Client: My target is a bacterial cupin type-2 domain-containing protein: MVVHRQAFSSGNLLADLPATPGTDELIQVLASHAGNGVKIERIVSHGHATPLHEWYDQTRHEWVMVVQGEAIIAFDSERDDLHLRAGDYVDIPAHCRHRVAWTLPDTDTVWLAVFY
My starting antibody Fv is: VH: QVQLVESGGGVVRPGRSLRLSCAASGFTLSDNQMNWVRQAPGKGLEWVAYISVSRGNIYYRDSVKGRFTISRDDSKNTLYLQMNSLRTEDTAVYYCARELIDKTTPAYTYIGMDVWGLGTTVTVSS VL: DIVMTQSPLSLSVTPGEPASISCRSSQSLDVKYYGRVLDWYLQKPGHSPQLLIYLASNRFSGVPDRFSGSGSGTEYTLKISRVEAEDVGVYYCMQRVDLPYTFGQGTKLEIK

Predicted starting complex, target first:
Amino acid sequence: MVVHRQAFSSGNLLADLPATPGTDELIQVLASHAGNGVKIERIVSHGHATPLHEWYDQTRHEWVMVVQGEAIIAFDSERDDLHLRAGDYVDIPAHCRHRVAWTLPDTDTVWLAVFY
Amino acid sequence: QVQLVESGGGVVRPGRSLRLSCAASGFTLSDNQMNWVRQAPGKGLEWVAYISVSRGNIYYRDSVKGRFTISRDDSKNTLYLQMNSLRTEDTAVYYCARELIDKTTPAYTYIGMDVWGLGTTVTVSS
Amino acid sequence: DIVMTQSPLSLSVTPGEPASISCRSSQSLDVKYYGRVLDWYLQKPGHSPQLLIYLASNRFSGVPDRFSGSGSGTEYTLKISRVEAEDVGVYYCMQRVDLPYTFGQGTKLEIK
Repeated sequence: MVVHRQAFSSGNLLADLPATPGTDELIQVLASHAGNGVKIERIVSHGHATPLHEWYDQTRHEWVMVVQGEAIIAFDSERDDLHLRAGDYVDIPAHCRHRVAWTLPDTDTVWLAVFY
Repeated sequence: QVQLVESGGGVVRPGRSLRLSCAASGFTLSDNQMNWVRQAPGKGLEWVAYISVSRGNIYYRDSVKGRFTISRDDSKNTLYLQMNSLRTEDTAVYYCARELIDKTTPAYTYIGMDVWGLGTTVTVSS
Repeated sequence: DIVMTQSPLSLSVTPGEPASISCRSSQSLDVKYYGRVLDWYLQKPGHSPQLLIYLASNRFSGVPDRFSGSGSGTEYTLKISRVEAEDVGVYYCMQRVDLPYTFGQGTKLEIK
């Protein structure tokens, strides 16, 4: 009888937050698997925002939720801005141009992002 | 200190090309939003072109689209403006300018064009 | 394109007296979460432009406190509380709300 054991990793998205904010968001890959193209990231913001006139335009879909804090996402279109609080999520299609217009200035906003 | 120096201006006939260069010192050019602004003789300031830090966002005023190309060479810390099919209306002093975002605090401060070069003169005449 | 209109286009001021320059935009310059995205520049004779005021009311580093900016929406004002000889030049407002960025026509300030 042969038993295969699979490796796993675990953690807490709210653990080990930076003691002081950096000049840019902290982005950490939590999982990435070749062949499927799926990538999972933790993102930590503290008043960070996408500069005016700069836009994300990604080749993958991005499903993202706010685990803690608040944020606003703006779209390069006539769409209304999207206000996200803890537990809220959005699935942003590939090539849907967007930016983070605002995050809470005085506390950490923790995001979970899935690129697929 | 922080400095921008333009070069490459000159006198050319309509339909010709010129490449302007803007050498940056005292800061990393690719970390900044950059602009070209021009001023025709005796006239006001006119924005020409913009290049973003990330994501490769590039914009032009309508009158130069398809003729001018903004670019940068990170290894030389230099911004360029390739100007093709020049017209007499393009006659101006051309400035490069840094558009600064102050990131010393997480709530960024959007300062604007804080450093300008001395300008380089382009004259397009028949 | 956002049209920026300055008034007056020319201003002659006795040293020590105040000066006021108006700038009107064809649409609001208030940008949610970024503020009032309107700058003021001075171009002294023979020089390149220099930043005076950013985001409507913030003095750039090294700019004397006799310069102040105010306004919101479509109407903005630059004030010089006591004009000095070194303030001679052309003043421009500029919006950074939308590309293309646009400048006002300029206001030439002279000493009388």
Where do they meet?

Consultant: Mostly on target loops. Pro51 and Leu52 offer nonpolar surface, His53 sits between VH and VL, and Glu54 takes hydrogen bonds from VH. CDR-H3 reaches target Thr23, Asp24 and His48. Numbering is sequential along each chain. Nothing here has been made or assayed; structures and outcomes alike are computed.

Client: Could you tell me whether VH Tyr59→Glu/VH Pro106→Gln/VL Tyr101→Thr loses or gains affinity?

Consultant: It loses a great deal of predicted affinity. Originally, VH Pro106 rests against target Pro21, His46 and Gly47, while VL Tyr101 packs against target His53, which VH Tyr59 grazes. The candidate has no reliable pose, so its contacts cannot explain the loss.

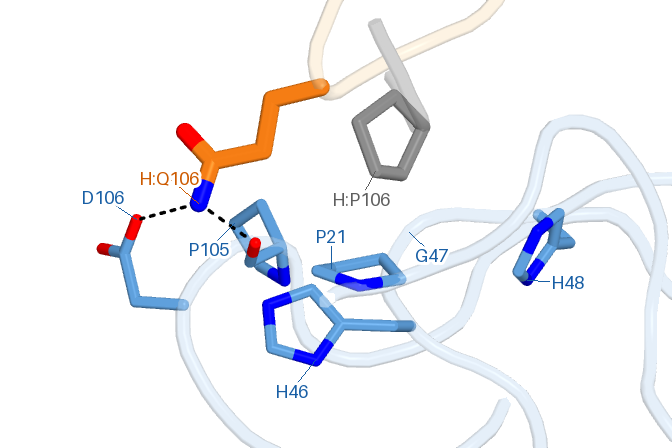
VH Pro106→Gln near target Pro21, His46 and Gly47, with the old side chain gray, the new orange and the target blue. Throughout, dashed lines are the polar contacts of just the one model drawn; the text counts only contacts that most of the models share.

Client: Does VH Ser52→Gly/VL Val97→Ala bind more poorly, as my colleague thinks, or not?

Consultant: No, it is predicted to bind more strongly and becomes the baseline. In CDR-H2, glycine gives up serine's packing on target Glu54, but VH Tyr50 and the VH Ser54 backbone gain hydrogen bonds to that glutamate, perhaps because there is more room. Tyr50 stops packing on target His53, which VL residue 97 only brushes in either form. Neither substitution can take sole credit.

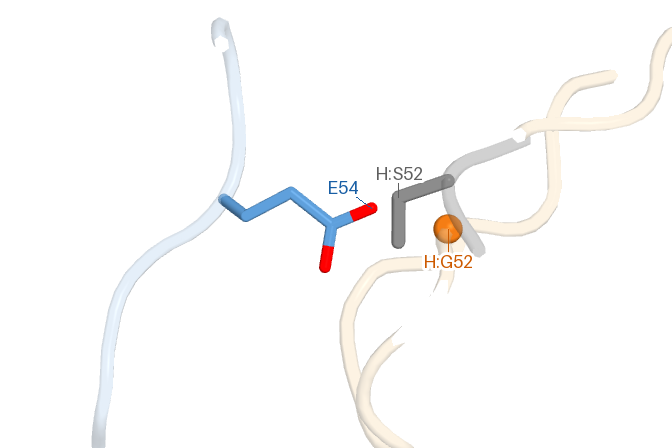
VH Ser52→Gly beside target Glu54.

Client: Does binding get worse or better with VL Leu99→Ile?

Consultant: Better, by prediction, so it carries forward. Both isomers pack against target His53 from CDR-L3, but VH Tyr59 now also packs there and hydrogen-bonds to the histidine's backbone. The different branching may settle His53 between the chains.

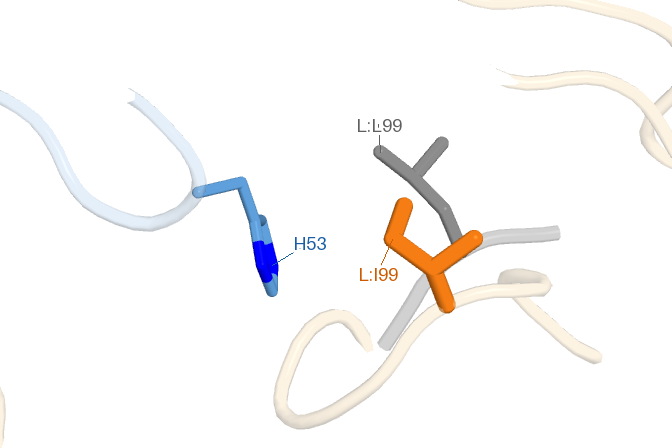
VL Leu99→Ile beside target His53.

Client: Does VH Gln33→Tyr lose or gain affinity against that baseline?

Consultant: It loses predicted affinity. This CDR-H1 glutamine hydrogen-bonds to the target Leu52 backbone. Tyrosine instead lies against target Pro51 and Glu54, and the VH Ser54 backbone bond to Glu54 disappears. Bulk seems a poor exchange for those polar contacts.

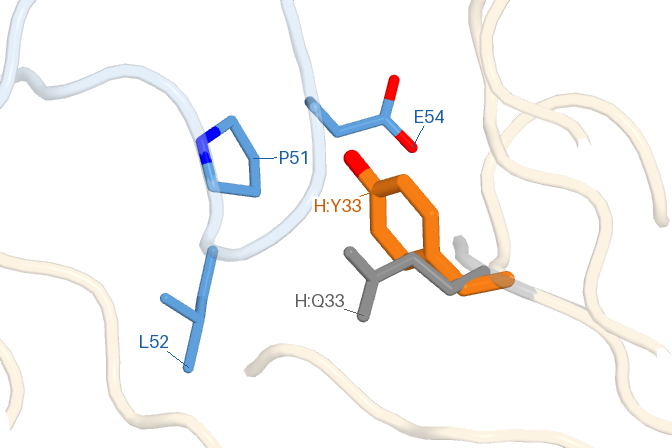
VH Gln33→Tyr with target Pro51, Leu52 and Glu54.

Client: My colleague guesses that VH Asp31→Ser/VH Ala107→Pro binds more poorly. What is your opinion?

Consultant: Modelled binding is stronger, and both substitutions join the baseline. Alanine skims target His46 and Gly47, whereas proline packs against target Pro105 and may stiffen CDR-H3. VH Pro106 gains contact with Gly47, though VH Tyr108 loses its hydrogen bond to target Asp24. VH residue 31 has no lasting contact either way, so its share is unclear.

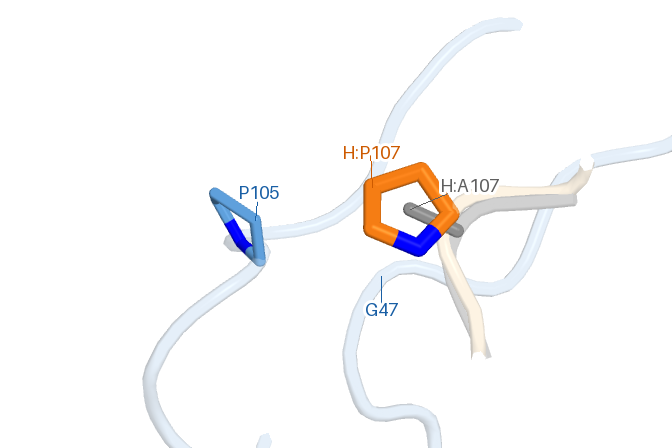
VH Ala107→Pro with target Gly47 and Pro105.

Client: Is binding worse or better with VH Pro106→Asn/VH Tyr108→Arg/VH Tyr110→Arg?

Consultant: Much worse, the predictions say. Proline's packing around target Pro21 and His46 goes, as does Tyr108's hold on target Thr23 and His48. Arg110 merely grazes target Pro51, where tyrosine packs. Flexible polar side chains apparently cannot replace this set of CDR-H3 rings.

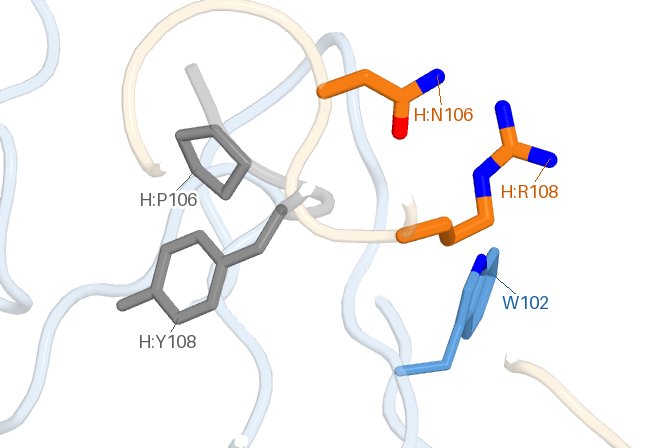
VH Tyr108→Arg/VH Pro106→Asn with target Trp102, the old binder overlaid on the new pose.

Client: Is affinity lost or gained with VL Arg96→Lys/VL Ile99→Phe/VL Tyr101→Asp?

Consultant: Computed affinity falls sharply. Lys96 keeps the backbone hydrogen bond to target His53 and Phe99 still packs there, but Asp101 hardly reaches it, and VH Tyr59 loses its grip on it. Disrupting the aromatic enclosure of His53 is a plausible cause.

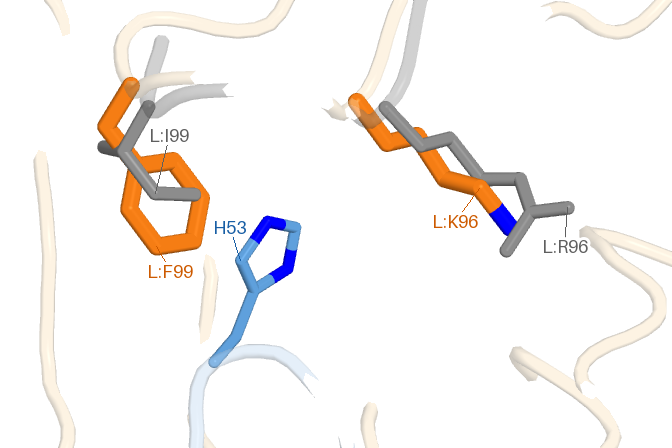
VL Arg96→Lys/VL Ile99→Phe around target His53.

Client: Does VH Tyr108→Pro/VL Arg96→Ser bind more poorly, as my colleague thinks, or not?

Consultant: Yes, predicted binding is weaker. VL Ser96 preserves the backbone bond to target His53. VH Pro108 meets target Ala49 instead of Thr23 and His48, and VH Pro107 leaves target Pro105. That suggests CDR-H3 is responsible, without isolating it.

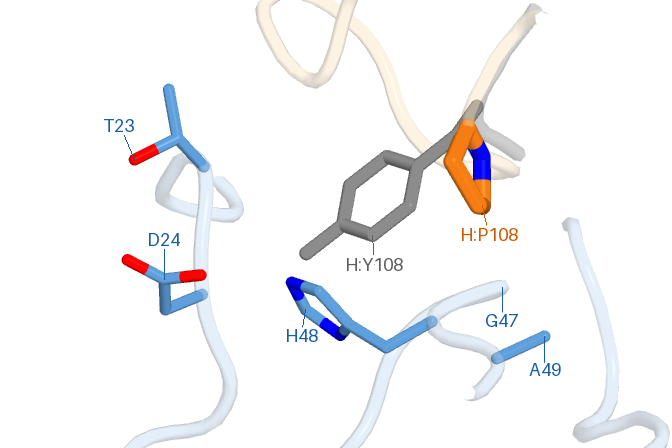
VH Tyr108→Pro with target Thr23, His48 and Ala49.

Client: Does VH Arg55→Phe/VH Tyr108→Val make binding worse or better?

Consultant: Worse, as modelled. Either residue at VH 55 lies against target Tyr56. Val108 retains target His48 and forms a backbone-to-backbone bond with Gly47, but lacks the Thr23 bond, while VH Pro106 slips off Gly47 and His48. The new bond apparently cannot compensate.

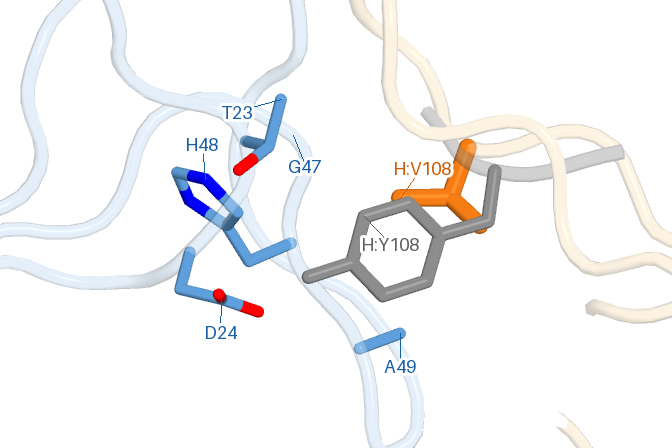
VH Tyr108→Val with target Thr23, Gly47 and His48.

Client: Would VH Gln33→Asn/VH Tyr50→Ile lose or gain affinity?

Consultant: It is expected to lose heavily. Asparagine, a methylene shorter, misses glutamine's hydrogen bonds to target Glu54 and the Leu52 backbone. Isoleucine has no hydroxyl to replace tyrosine's bond to Glu54. Both reach and hydrogen bonding probably matter here.

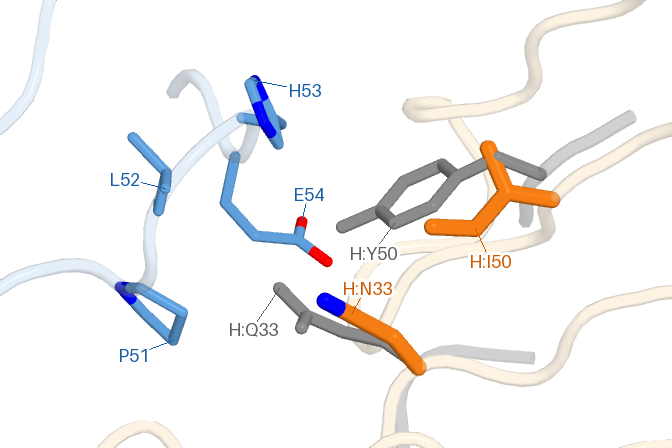
VH Gln33→Asn/VH Tyr50→Ile with target Leu52, His53 and Glu54.

Client: My colleague guesses that VH Ile101→Thr/VH Tyr110→Gly binds more poorly. What is your view?

Consultant: The prediction agrees with your colleague. Both original CDR-H3 residues press against target Pro51. Threonine still does, but glycine offers no side chain, and VH Gln33 loses its bond to target Glu54. Reduced nonpolar cover over Pro51 may explain the decline.

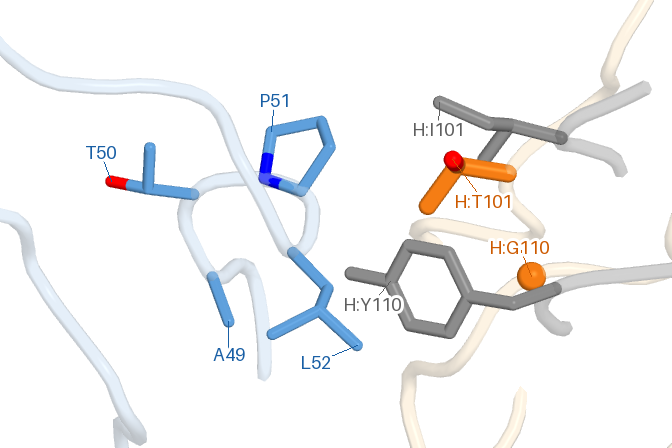
VH Ile101→Thr/VH Tyr110→Gly near target Pro51 and Leu52.

Client: Does binding get worse or better with VH Tyr108→Ile alone?

Consultant: Worse, by prediction. Isoleucine packs against target His48 and Ala49, but the Thr23 backbone bond is gone, and VH Pro106 again leaves target Gly47 and His48. This candidate isolates the position, suggesting that hydrophobic contact alone cannot replace tyrosine's ring and hydroxyl.

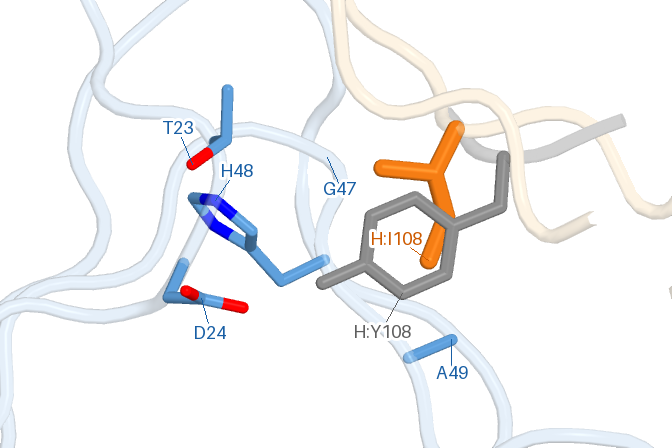
VH Tyr108→Ile with target Thr23, His48 and Ala49.

Client: Could you say whether VH Val53→Thr/VH Ser54→Ile/VL Phe60→Leu loses or gains affinity?

Consultant: It gains predicted affinity and becomes the baseline. Thr53 keeps valine's backbone bond to target Glu54 and adds one through its hydroxyl. Ile54, replacing a serine with no steady contact, packs against target Glu54 and Tyr56 and bonds to Glu54 through its backbone. These gains may outweigh VH Tyr50's lost bond to Glu54. VL residue 60 has no stable contact in either form, and the individual contributions remain unresolved.

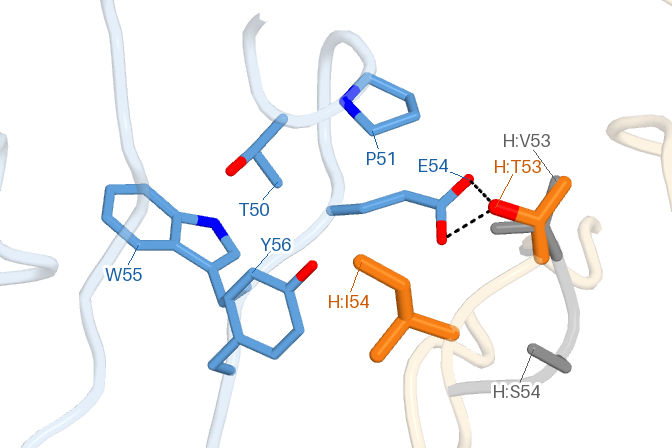
VH Val53→Thr/VH Ser54→Ile with target Glu54 and Tyr56.

Client: Does VH Ile101→Arg/VH Tyr108→Arg bind more poorly, as my colleague thinks, or not?

Consultant: Yes, computed binding is poorer. Arg101 keeps the target Pro51 contact and adds a bond to the Ala49 backbone. Arg108 retains target His48 but loses Thr23, and VH Pro106 and Pro107 shed packing contacts, suggesting a less snug CDR-H3.

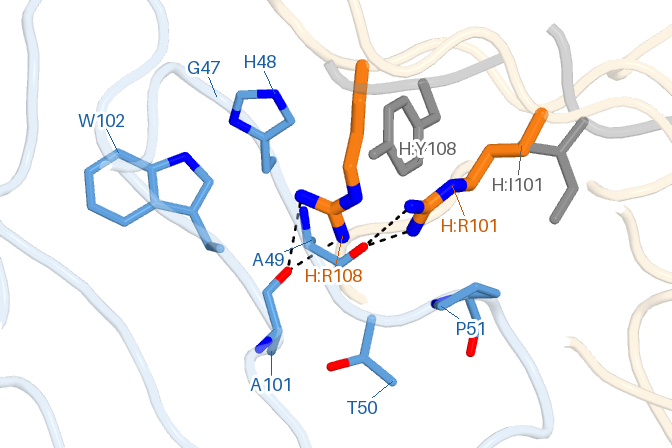
VH Ile101→Arg/VH Tyr108→Arg with target His48, Ala49 and Pro51.

Client: Which candidate is best overall?

Consultant: The one carrying VH Asp31→Ser/Ser52→Gly/Val53→Thr/Ser54→Ile/Ala107→Pro and VL Phe60→Leu/Val97→Ala/Leu99→Ile. It is predicted to bind far better than the start, with a confidently modelled interface.
Its sequence is: VH: QVQLVESGGGVVRPGRSLRLSCAASGFTLSSNQMNWVRQAPGKGLEWVAYIGTIRGNIYYRDSVKGRFTISRDDSKNTLYLQMNSLRTEDTAVYYCARELIDKTTPPYTYIGMDVWGLGTTVTVSS VL: DIVMTQSPLSLSVTPGEPASISCRSSQSLDVKYYGRVLDWYLQKPGHSPQLLIYLASNRLSGVPDRFSGSGSGTEYTLKISRVEAEDVGVYYCMQRADIPYTFGQGTKLEIK

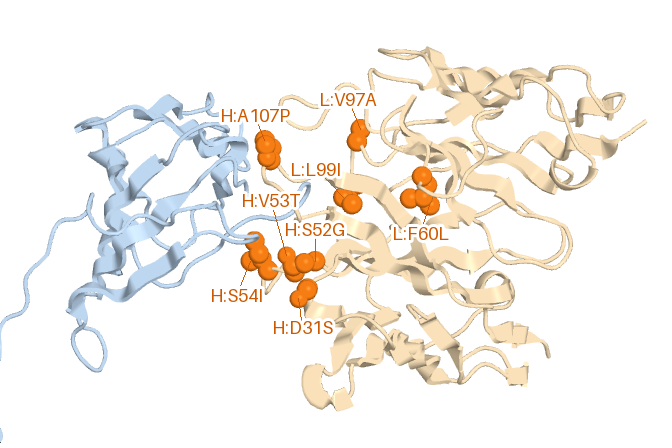
The final complex, with the target pale blue, the binder pale orange and side chains that differ from the start as orange spheres.

Client: What does this target want from a binder?

Consultant: The predictions favor hydrogen-bond donors around target Glu54, from VH Gln33, VH Thr53 and the CDR-H2 backbone, alongside small VH Gly52 and nonpolar VH Ile54. Target His53 suits an enclosure of branched VL Ile99, aromatic VL Tyr101 and VH Tyr59. Target Pro51 and Leu52 suit nonpolar cover from VH Ile101 and Tyr110. Elsewhere in CDR-H3, they favor prolines at VH 106 and 107, and VH Tyr108 bridging target Thr23 and His48. VH Lys103's salt bridge to target Asp24 and the packing of VL Tyr33 and Tyr34 persist, though no candidate probes them.

They disfavor tyrosine at VH 33 and isoleucine at VH 108. On the evidence of combined substitutions, they also argue against shortening VH Gln33 or trading the interface tyrosines for small or charged residues.